How does a binder grip a long, helical surface where oily and aromatic side chains lie among polar and charged ones? It has to cover the greasy patches without stranding a polar group or crowding the helices. The target posing this problem is a phasin domain-containing protein from Paracoccaceae, and the binder is a 92-residue, three-helix miniprotein. All structures and outcomes here are predictions, with no measured affinity behind them.

Target sequence: MGTMKKDLIGGLPMPGLDMAMFLRPQVRMAEALLKQNVEVLDFLKVRFERDRALMGELAKAADPQEAMAIWSGFWQGALGDYASETNKLAAAVTEIAEQAVRTATEEGAALTKVMTPVTKAD

Starting binder: SIAKKAKELAKKANEVVEDFDKKIDELSKDPIGNVEEILKLGSDKIKELMEIAKKINPDSPLVLAYAIVDAERKEIIKIVIKAMKELDKRNQ

Folding the sequences together gives this model.
């Protein structure tokens, strides 16, 4: 009775699938979301570390001109980092959108081949 | 399309940095007279980058990260303005 093992993979059309095969896509999605959160927390940690370093450098400034040079250099680097993180977000969204279009195109082409077999060509 | 809009927003994020560079160069011609504007310009640009990130993906944790950094920046700016004014008095 091959249907007696319905408990963990019930409703799947392919008998013999195990729990790992069913759960693997969900675990990979969770892993990807956690990785994104780790990357954002790492970005925050770096920003706070550099903000602390900025305070140390400003404490050493001898005059307002030197302090302005320190501040300007800091913000130029910091805004570069923020823009870089924003660009990474945009690239991730772009890649997902372009992959979705590519997948739809491939599925449409495959469907066309199934519905219009070459042997029907007059 | 989503991809075209995201690419356009990424370009705008790079332009924020370029605009900062131009404005800081101009303001630095009179650093004492422009001290408060110089100190606040970075925070204004972080807000611009946060709004761009929201347009790309309003649910991204990066939006929250930018808000946290902006709040910290406001406190840092107050401290630095006070310190800069004390430094200026000592050099007069």
């Amino acid at each position: 009775m091959g249907t007696m093992k319905k408990d963990l993979i019930g409703g799947l059309p392919m008998p013999g699938l195990d729990m790992a095969m069913f759960l693997r896509p969900q675990v990979r999605m969770a892993e990807a979301l956690l990785k994104q959160n780790v990357e954002v927390l790492d970005f925050l940690k770096v920003r706070f570390e550099r903000d602390r370093a900025l305070m140390g450098e400003l404490a050493k400034a001898a005059d307002p001109q030197e302090a302005m040079a320190i501040w300007s250099g800091f913000w130029q680097g910091a805004l570069g980092d923020y823009a870089s993180e924003t660009n990474k977000l945009a690239a991730a969204v772009t890649e997902i959108a372009e992959q979705a279009v590519r997948t739809a195109t491939e599925e449409g082409a495959a469907l066309t081949k199934v519905m219009t077999p070459v042997t029907k060509a007059d | 399309s989503i991809a075209k809009k995201a690419k356009e927003l990424a370009k705008k994020a790079n332009e924020v940095v370029e605009d900062f560079d131009k404005k800081i160069d101009e303001l630095s011609k009179d650093p004492i007279g422009n001290v408060e504007e110089i100190l606040k310009l970075g925070s204004d640009k972080i807000k611009e980058l946060m709004e761009i990130a929201k347009k790309i993906n309003p649910d991204s944790p990066l939006v929250l990260a930018y808000a946290i950094v902006d709040a910290e920046r406001k406190e840092i700016i107050k401290i630095v303005i006070k310190a800069m004014k004390e430094l200026d008095k000592r050099n007069q």

Each round mutates the incumbent, the best design so far, and is judged against it. Residues belong to the binder unless marked as the target's.

What comes of valine in place of Ile32, tyrosine in place of Ser60 and glutamate in place of Tyr66? The modelled interaction gets far weaker, with no reliable pose. Ile32 originally touches target Pro64, and loop residue Ser60 touches target Leu89. Tyr66 lies against target Phe43 and Tyr82, so a charge there may be costly.

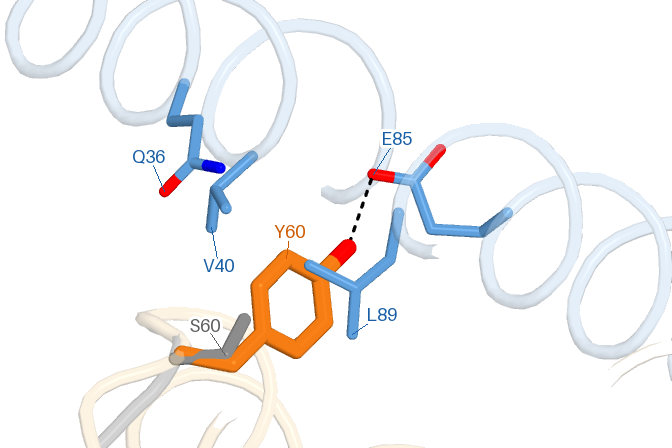
Tyrosine in place of Ser60 near target Val40, Glu85 and Leu89, with the old side chain gray, the new one orange and target residues blue. Each close-up shows one of several predicted models, with close polar atoms joined by dashes; the text goes by what most predictions agree on, which may be fewer bonds.

How about isoleucine in place of Ala10, serine in place of Ile24 and isoleucine in place of Leu87? Predicted binding is much weaker, and the binder's placement becomes uncertain. Ala10 and Ile24 only graze the target, while Leu87 nestles against target Ala61, Asp63 and Pro64. These contacts do not single out a cause.

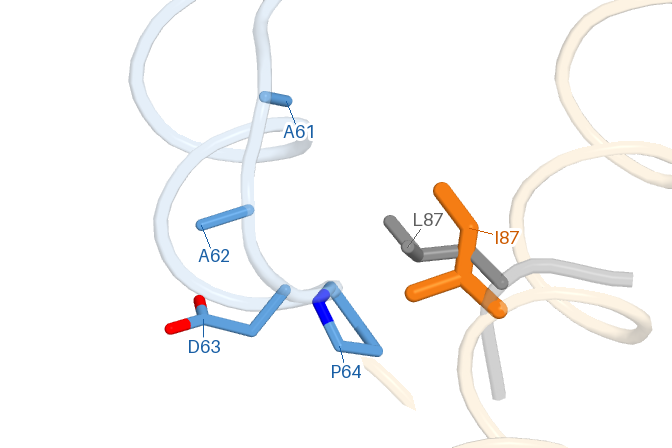
Isoleucine in place of Leu87, with target Ala61, Ala62, Asp63 and Pro64.

What follows from aspartate in place of Ala10, methionine in place of Lys45 and tryptophan in place of Ala65? The modelled interaction weakens sharply, leaving no trustworthy arrangement. In the incumbent, Lys45 leans on target Leu79, and little Ala65 in helix 3 meets target Leu44, where an indole ring may lack room.

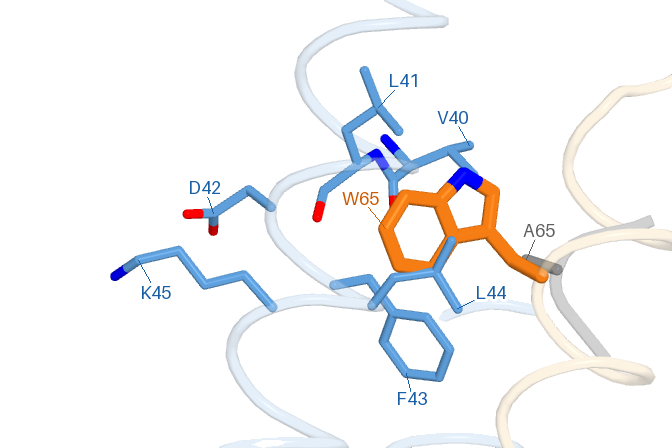
Tryptophan in place of Ala65, laid onto the earlier pose, near target Val40, Phe43 and Leu44.

Does anything change with glycine in place of Ser60, aspartate in place of Glu72 and isoleucine in place of Val80? The modelled interaction gets weaker. Ile80 keeps valine's partners, target Leu58 and Trp71, and Asp72 remains near the like charge of target Asp51. Glycine lets go of target Leu89, and Leu62 loses target Phe43, so thinner packing around the loop is a plausible cause.

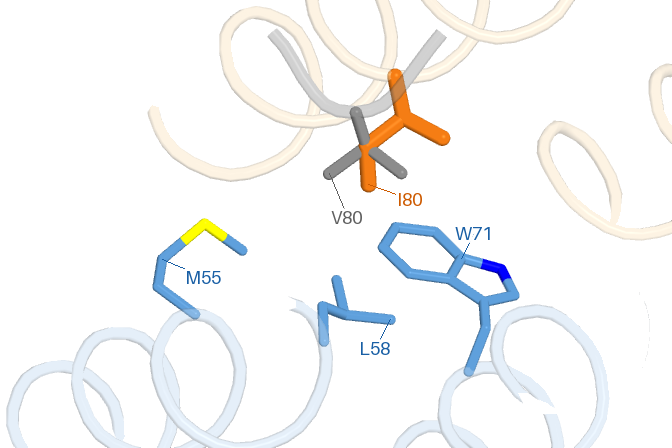
Isoleucine in place of Val80, with target Met55, Leu58 and Trp71.

What happens with valine in place of Leu39, tyrosine in place of Leu49 and proline in place of Leu87? A far weaker interaction is predicted, without a settled pose. The helix 2 leucines cover target Met68 and Trp71 (Leu39) and target Tyr82 and Ala83 (Leu49). Resizing them may spoil the fit, and proline could disrupt helix 3.

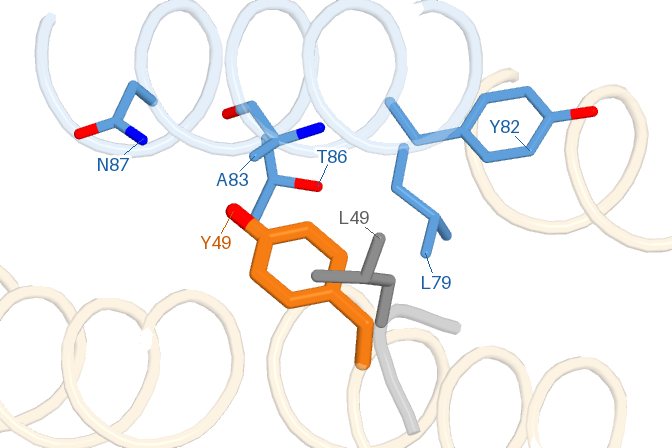
Tyrosine in place of Leu49, laid onto the earlier pose, near target Leu79, Tyr82 and Ala83.

And tyrosine in place of Phe20, glutamine in place of Ile32 and tryptophan in place of Leu49? The modelled interaction is much weaker, and no dependable complex emerges. Phe20 in helix 1 rests on target Trp75, Gln76 and Leu79, where a hydroxyl might go unpaired. A second aromatic at 49 also accompanies a large loss, hinting at limited space.

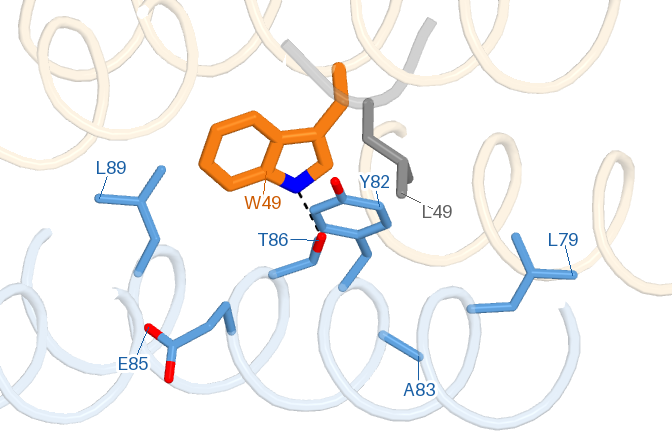
Tryptophan in place of Leu49, near target Tyr82, Ala83 and Thr86.

What is the effect of leucine in place of Phe20, tyrosine in place of Ile24 and methionine in place of Ala53? Predicted binding weakens. Tyr24 reaches target Ser72, Trp75 and Gln76, and Met53 settles on target Leu89, but Leu20 loses the ring's contact with target Trp75. The added packing may not replace that aromatic pairing.

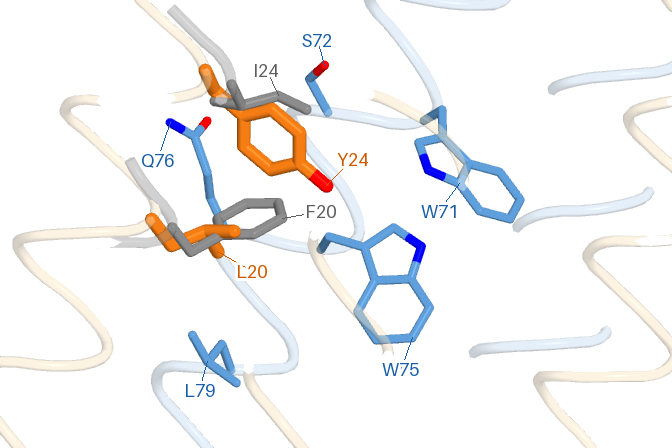
Leucine in place of Phe20 and tyrosine in place of Ile24, with target Ser72, Trp75, Gln76 and Leu79.

How does the binder fare with methionine in place of Val17, tyrosine in place of Ser60 and alanine in place of Leu87? Its modelled interaction gets far weaker, and its position is unresolved. Methionine may crowd target Leu79, which Val17 touches, while alanine probably cannot fill leucine's space beside target Pro64. Tyr60, shared with the first round, is also suspect.

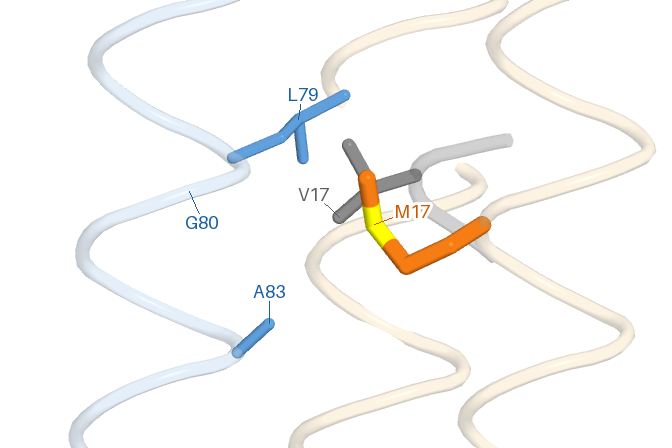
Methionine in place of Val17, laid onto the earlier pose, with target Leu79, Gly80 and Ala83.

What about aspartate in place of Val17, isoleucine in place of Phe20 and glutamine in place of Tyr66? The computed interaction is far weaker, with no convincing pose. Aspartate would put a charge against target Leu79, and the other mutations remove rings that meet target Trp75, Phe43 and Tyr82. Any of these could hurt.

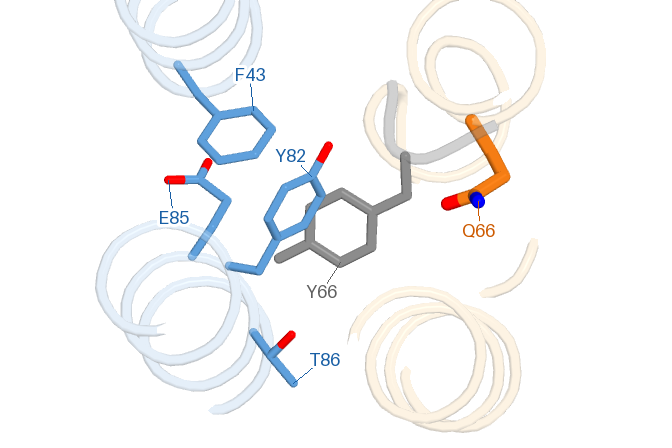
Glutamine in place of Tyr66, with target Phe43, Tyr82, Glu85 and Thr86.

Where do leucine in place of Ile56, proline in place of Leu62 and lysine in place of Leu87 lead? To a much weaker modelled interaction and no clear docking. Ile56 covers target Leu89, Ala90 and Val93, and Leu62 spans target Phe43, Glu85 and Leu89. Proline may shrink that greasy patch, while lysine brings charge to a site that leucine fills.

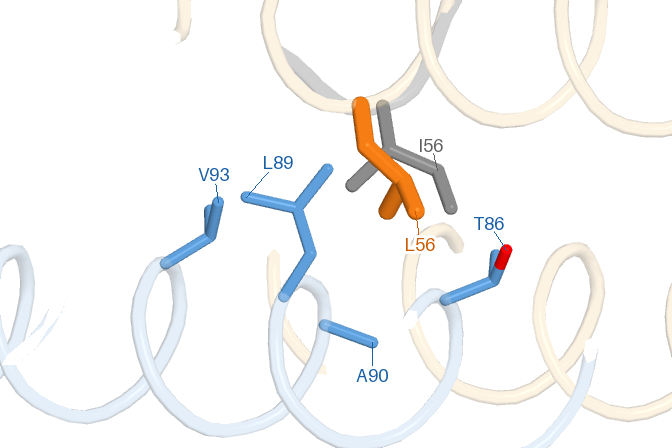
Leucine in place of Ile56, with target Leu89, Ala90 and Val93.

What results from isoleucine in place of Lys45, asparagine in place of Glu72 and tyrosine in place of Val80? The modelled interaction gets weaker. Ile45 and Tyr80 retain their predecessors' partners. Asn72 removes the like charge beside target Asp51 but only brushes it and target Phe48. Arg73 also loses its salt bridge to target Asp51 and hydrogen bond to target Tyr82, which may outweigh any relief.

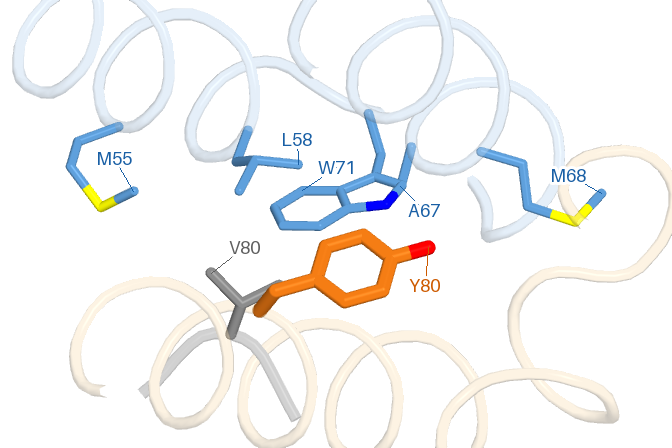
Tyrosine in place of Val80, with target Met55, Leu58 and Trp71.

What do arginine in place of Ile46, asparagine in place of Ser60 and lysine in place of Glu72 do? Predicted binding falls steeply, and the pose is unreliable. Lysine could in principle complement target Asp51. However, Ile46 in helix 2 sits against target Trp75 and Tyr82, where burying arginine is probably expensive.

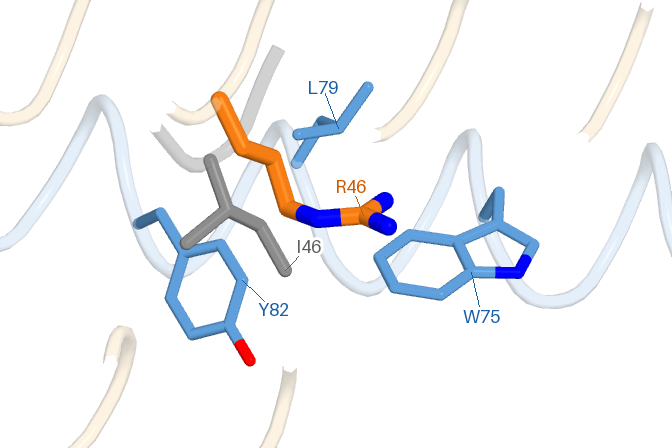
Arginine in place of Ile46, laid onto the earlier pose, with target Trp75, Leu79 and Tyr82.

What happens with phenylalanine in place of Tyr66, leucine in place of Val69 and asparagine in place of Ile77? The modelled interaction gets stronger, and this design becomes the incumbent. Valine at 69 touches only target Tyr82, whereas leucine also reaches target Phe43, Leu44, Arg47 and Phe48. Phe66 keeps its ring packing but gives up hydrogen bonds to target Thr86 and the target Tyr82 backbone, and Asn77 largely withdraws from target Trp71. Filling the space around 69 is a likely explanation, though no variant isolates it.

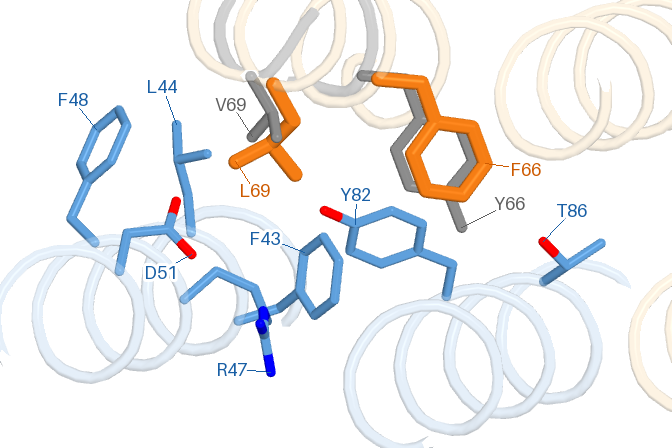
Leucine in place of Val69 and phenylalanine in place of Tyr66, with target Phe43, Leu44, Arg47, Phe48 and Tyr82.

How about leucine in place of Gly42, aspartate in place of Glu72 and threonine in place of Leu87? The modelled interaction is essentially unchanged, so the incumbent stays. Leu42 adds packing on target Trp71, Trp75 and Leu79, which glycine lacks. Asp72 loses target Phe48, however, and Thr87 keeps only target Pro64. Gains and losses may cancel.

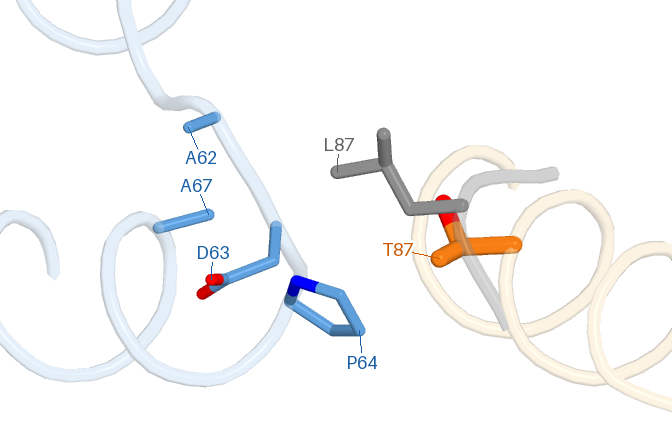
Threonine in place of Leu87, with target Ala62, Asp63 and Pro64.

What follows from lysine in place of Ala10, asparagine in place of Ser60 and phenylalanine in place of Leu87? A far weaker interaction is computed. Lys10 still meets target Asn87, and Asn60 still meets target Leu89. Phe87 holds target Pro64 but loses target Ala62 and Asp63. Threonine does likewise in a round with no net loss, so the contacts leave this drop unexplained.

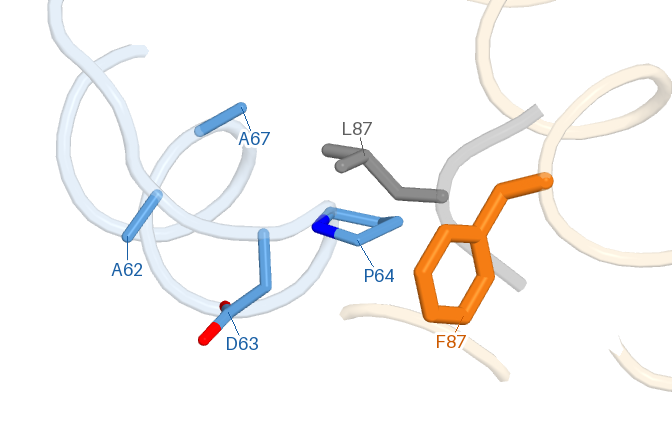
Phenylalanine in place of Leu87, with target Ala62, Asp63 and Pro64.

What comes of asparagine in place of Asp21, leucine in place of Ile32 and tyrosine in place of Leu39? Predicted binding strengthens, and all three mutations pass into the new incumbent. Position 39 switches from target Trp71 to target Trp75, an aromatic partner for the new ring. Leu32 releases target Pro64, which Pro31 picks up, and position 21 still just skims target Gln76. Ser28 gains target Met68, and Val35 gains a backbone hydrogen bond to target Trp71. The benefit may come from this resettling as a whole.

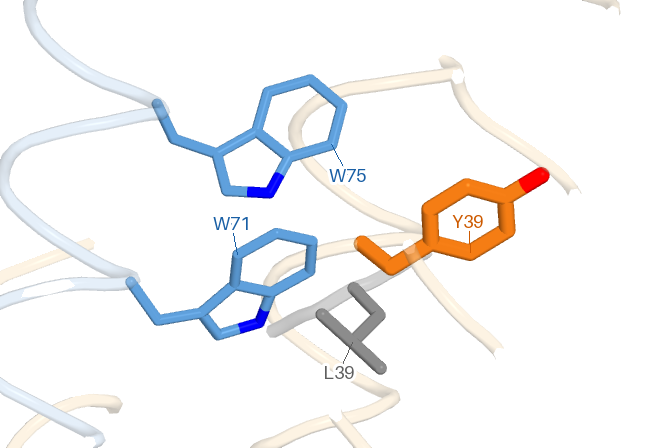
Tyrosine in place of Leu39, with target Trp71 and Trp75.

And valine in place of Phe20, valine in place of Tyr39 and tyrosine in place of Phe66? The modelled interaction gets weaker. Tyr66 restores its hydrogen bonds, but both valines lose target Trp75, as does Ile38. Val20 keeps only target Leu79, and Val39 turns to target Trp71. Covering target Trp75 seems to matter more than regaining those bonds.

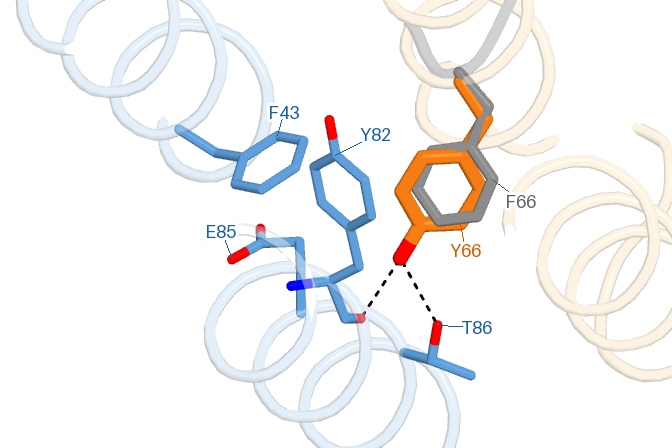
Tyrosine in place of Phe66, with target Phe43, Tyr82 and Thr86.

What is the effect of arginine in place of Ser28, asparagine in place of Leu62 and methionine in place of Glu72? The modelled interaction becomes far weaker, and the binder adopts a different pose. Arg28 leaves target Met68 and Ser72 for target Leu34, and Met72 moves to target Thr86 and Leu89. Asn62 trades leucine's packing for hydrogen bonds to target Asp51 and Tyr82. Losing that hydrophobic anchor may contribute to the shift.

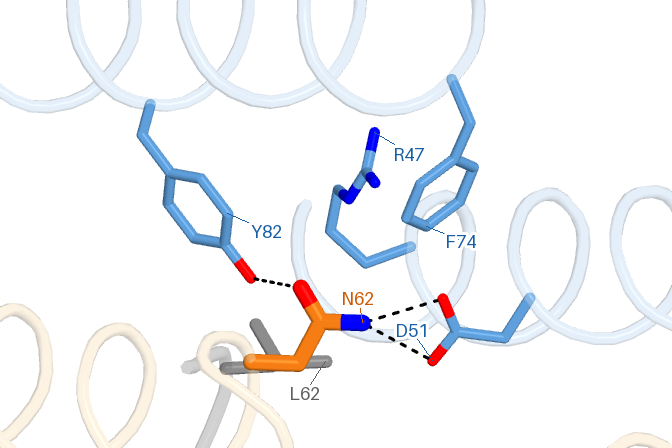
Asparagine in place of Leu62, with the old binder laid onto the new pose, near target Arg47, Asp51 and Tyr82.

How does the binder fare with phenylalanine in place of Ile38, arginine in place of Val80 and serine in place of Asn91? Predicted binding weakens greatly. Phe38 keeps target Met68 but loses target Trp71 and Trp75, Arg80 loses target Leu58, and Ser91 drops asparagine's hydrogen bond to the target Ala62 backbone. Ile24 and Ser28 also come away, suggesting that this end of the interface loosens.

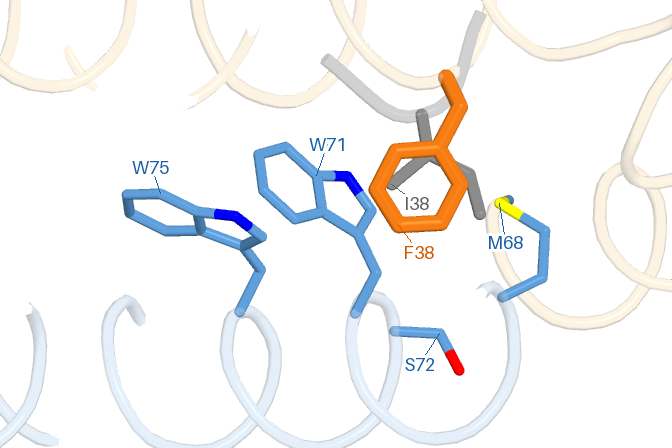
Phenylalanine in place of Ile38, with target Met68, Trp71, Ser72 and Trp75.

The best design overall carries Asn21, Leu32, Tyr39, Phe66, Leu69 and Asn77. Its modelled interaction is far stronger than the starting binder's, and its interface is confidently predicted.

Final binder: SIAKKAKELAKKANEVVEDFNKKIDELSKDPLGNVEEIYKLGSDKIKELMEIAKKINPDSPLVLAFAILDAERKEINKIVIKAMKELDKRNQ

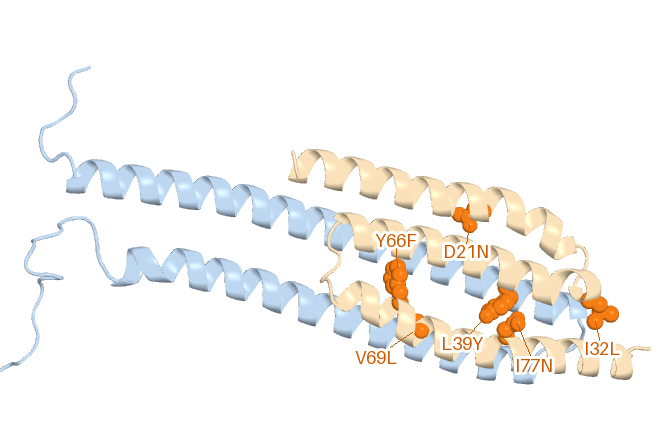
The final complex, with the target pale blue, the binder pale orange and side chains that differ from the start as orange spheres.

What does this target want from a binder? Since mutations always come in groups, the lessons are inferences. The predictions favor well-fitted hydrophobic cover of its aromatic residues. Phe20, Ile38, Tyr39 and Ile46 surround target Trp75, while Leu62, Phe66 and Leu69 cover the patch around target Phe43 and Tyr82. The ring at 66 appears to matter more than its hydroxyl. Medium aliphatic side chains suit 49, 56, 80 and 87, and small ones appear to suit 60 and 65. Polar anchors at Asn14, Ser28, Arg73 and Asn91 supply hydrogen bonds.

The predictions argue against charges at the greasy positions 17, 46, 66 and 80, large rings at 49 and 65, proline in helix 3, and trading away the ring at 20. Extra contacts or hydrogen bonds look unlikely to help if they come at the expense of that core packing.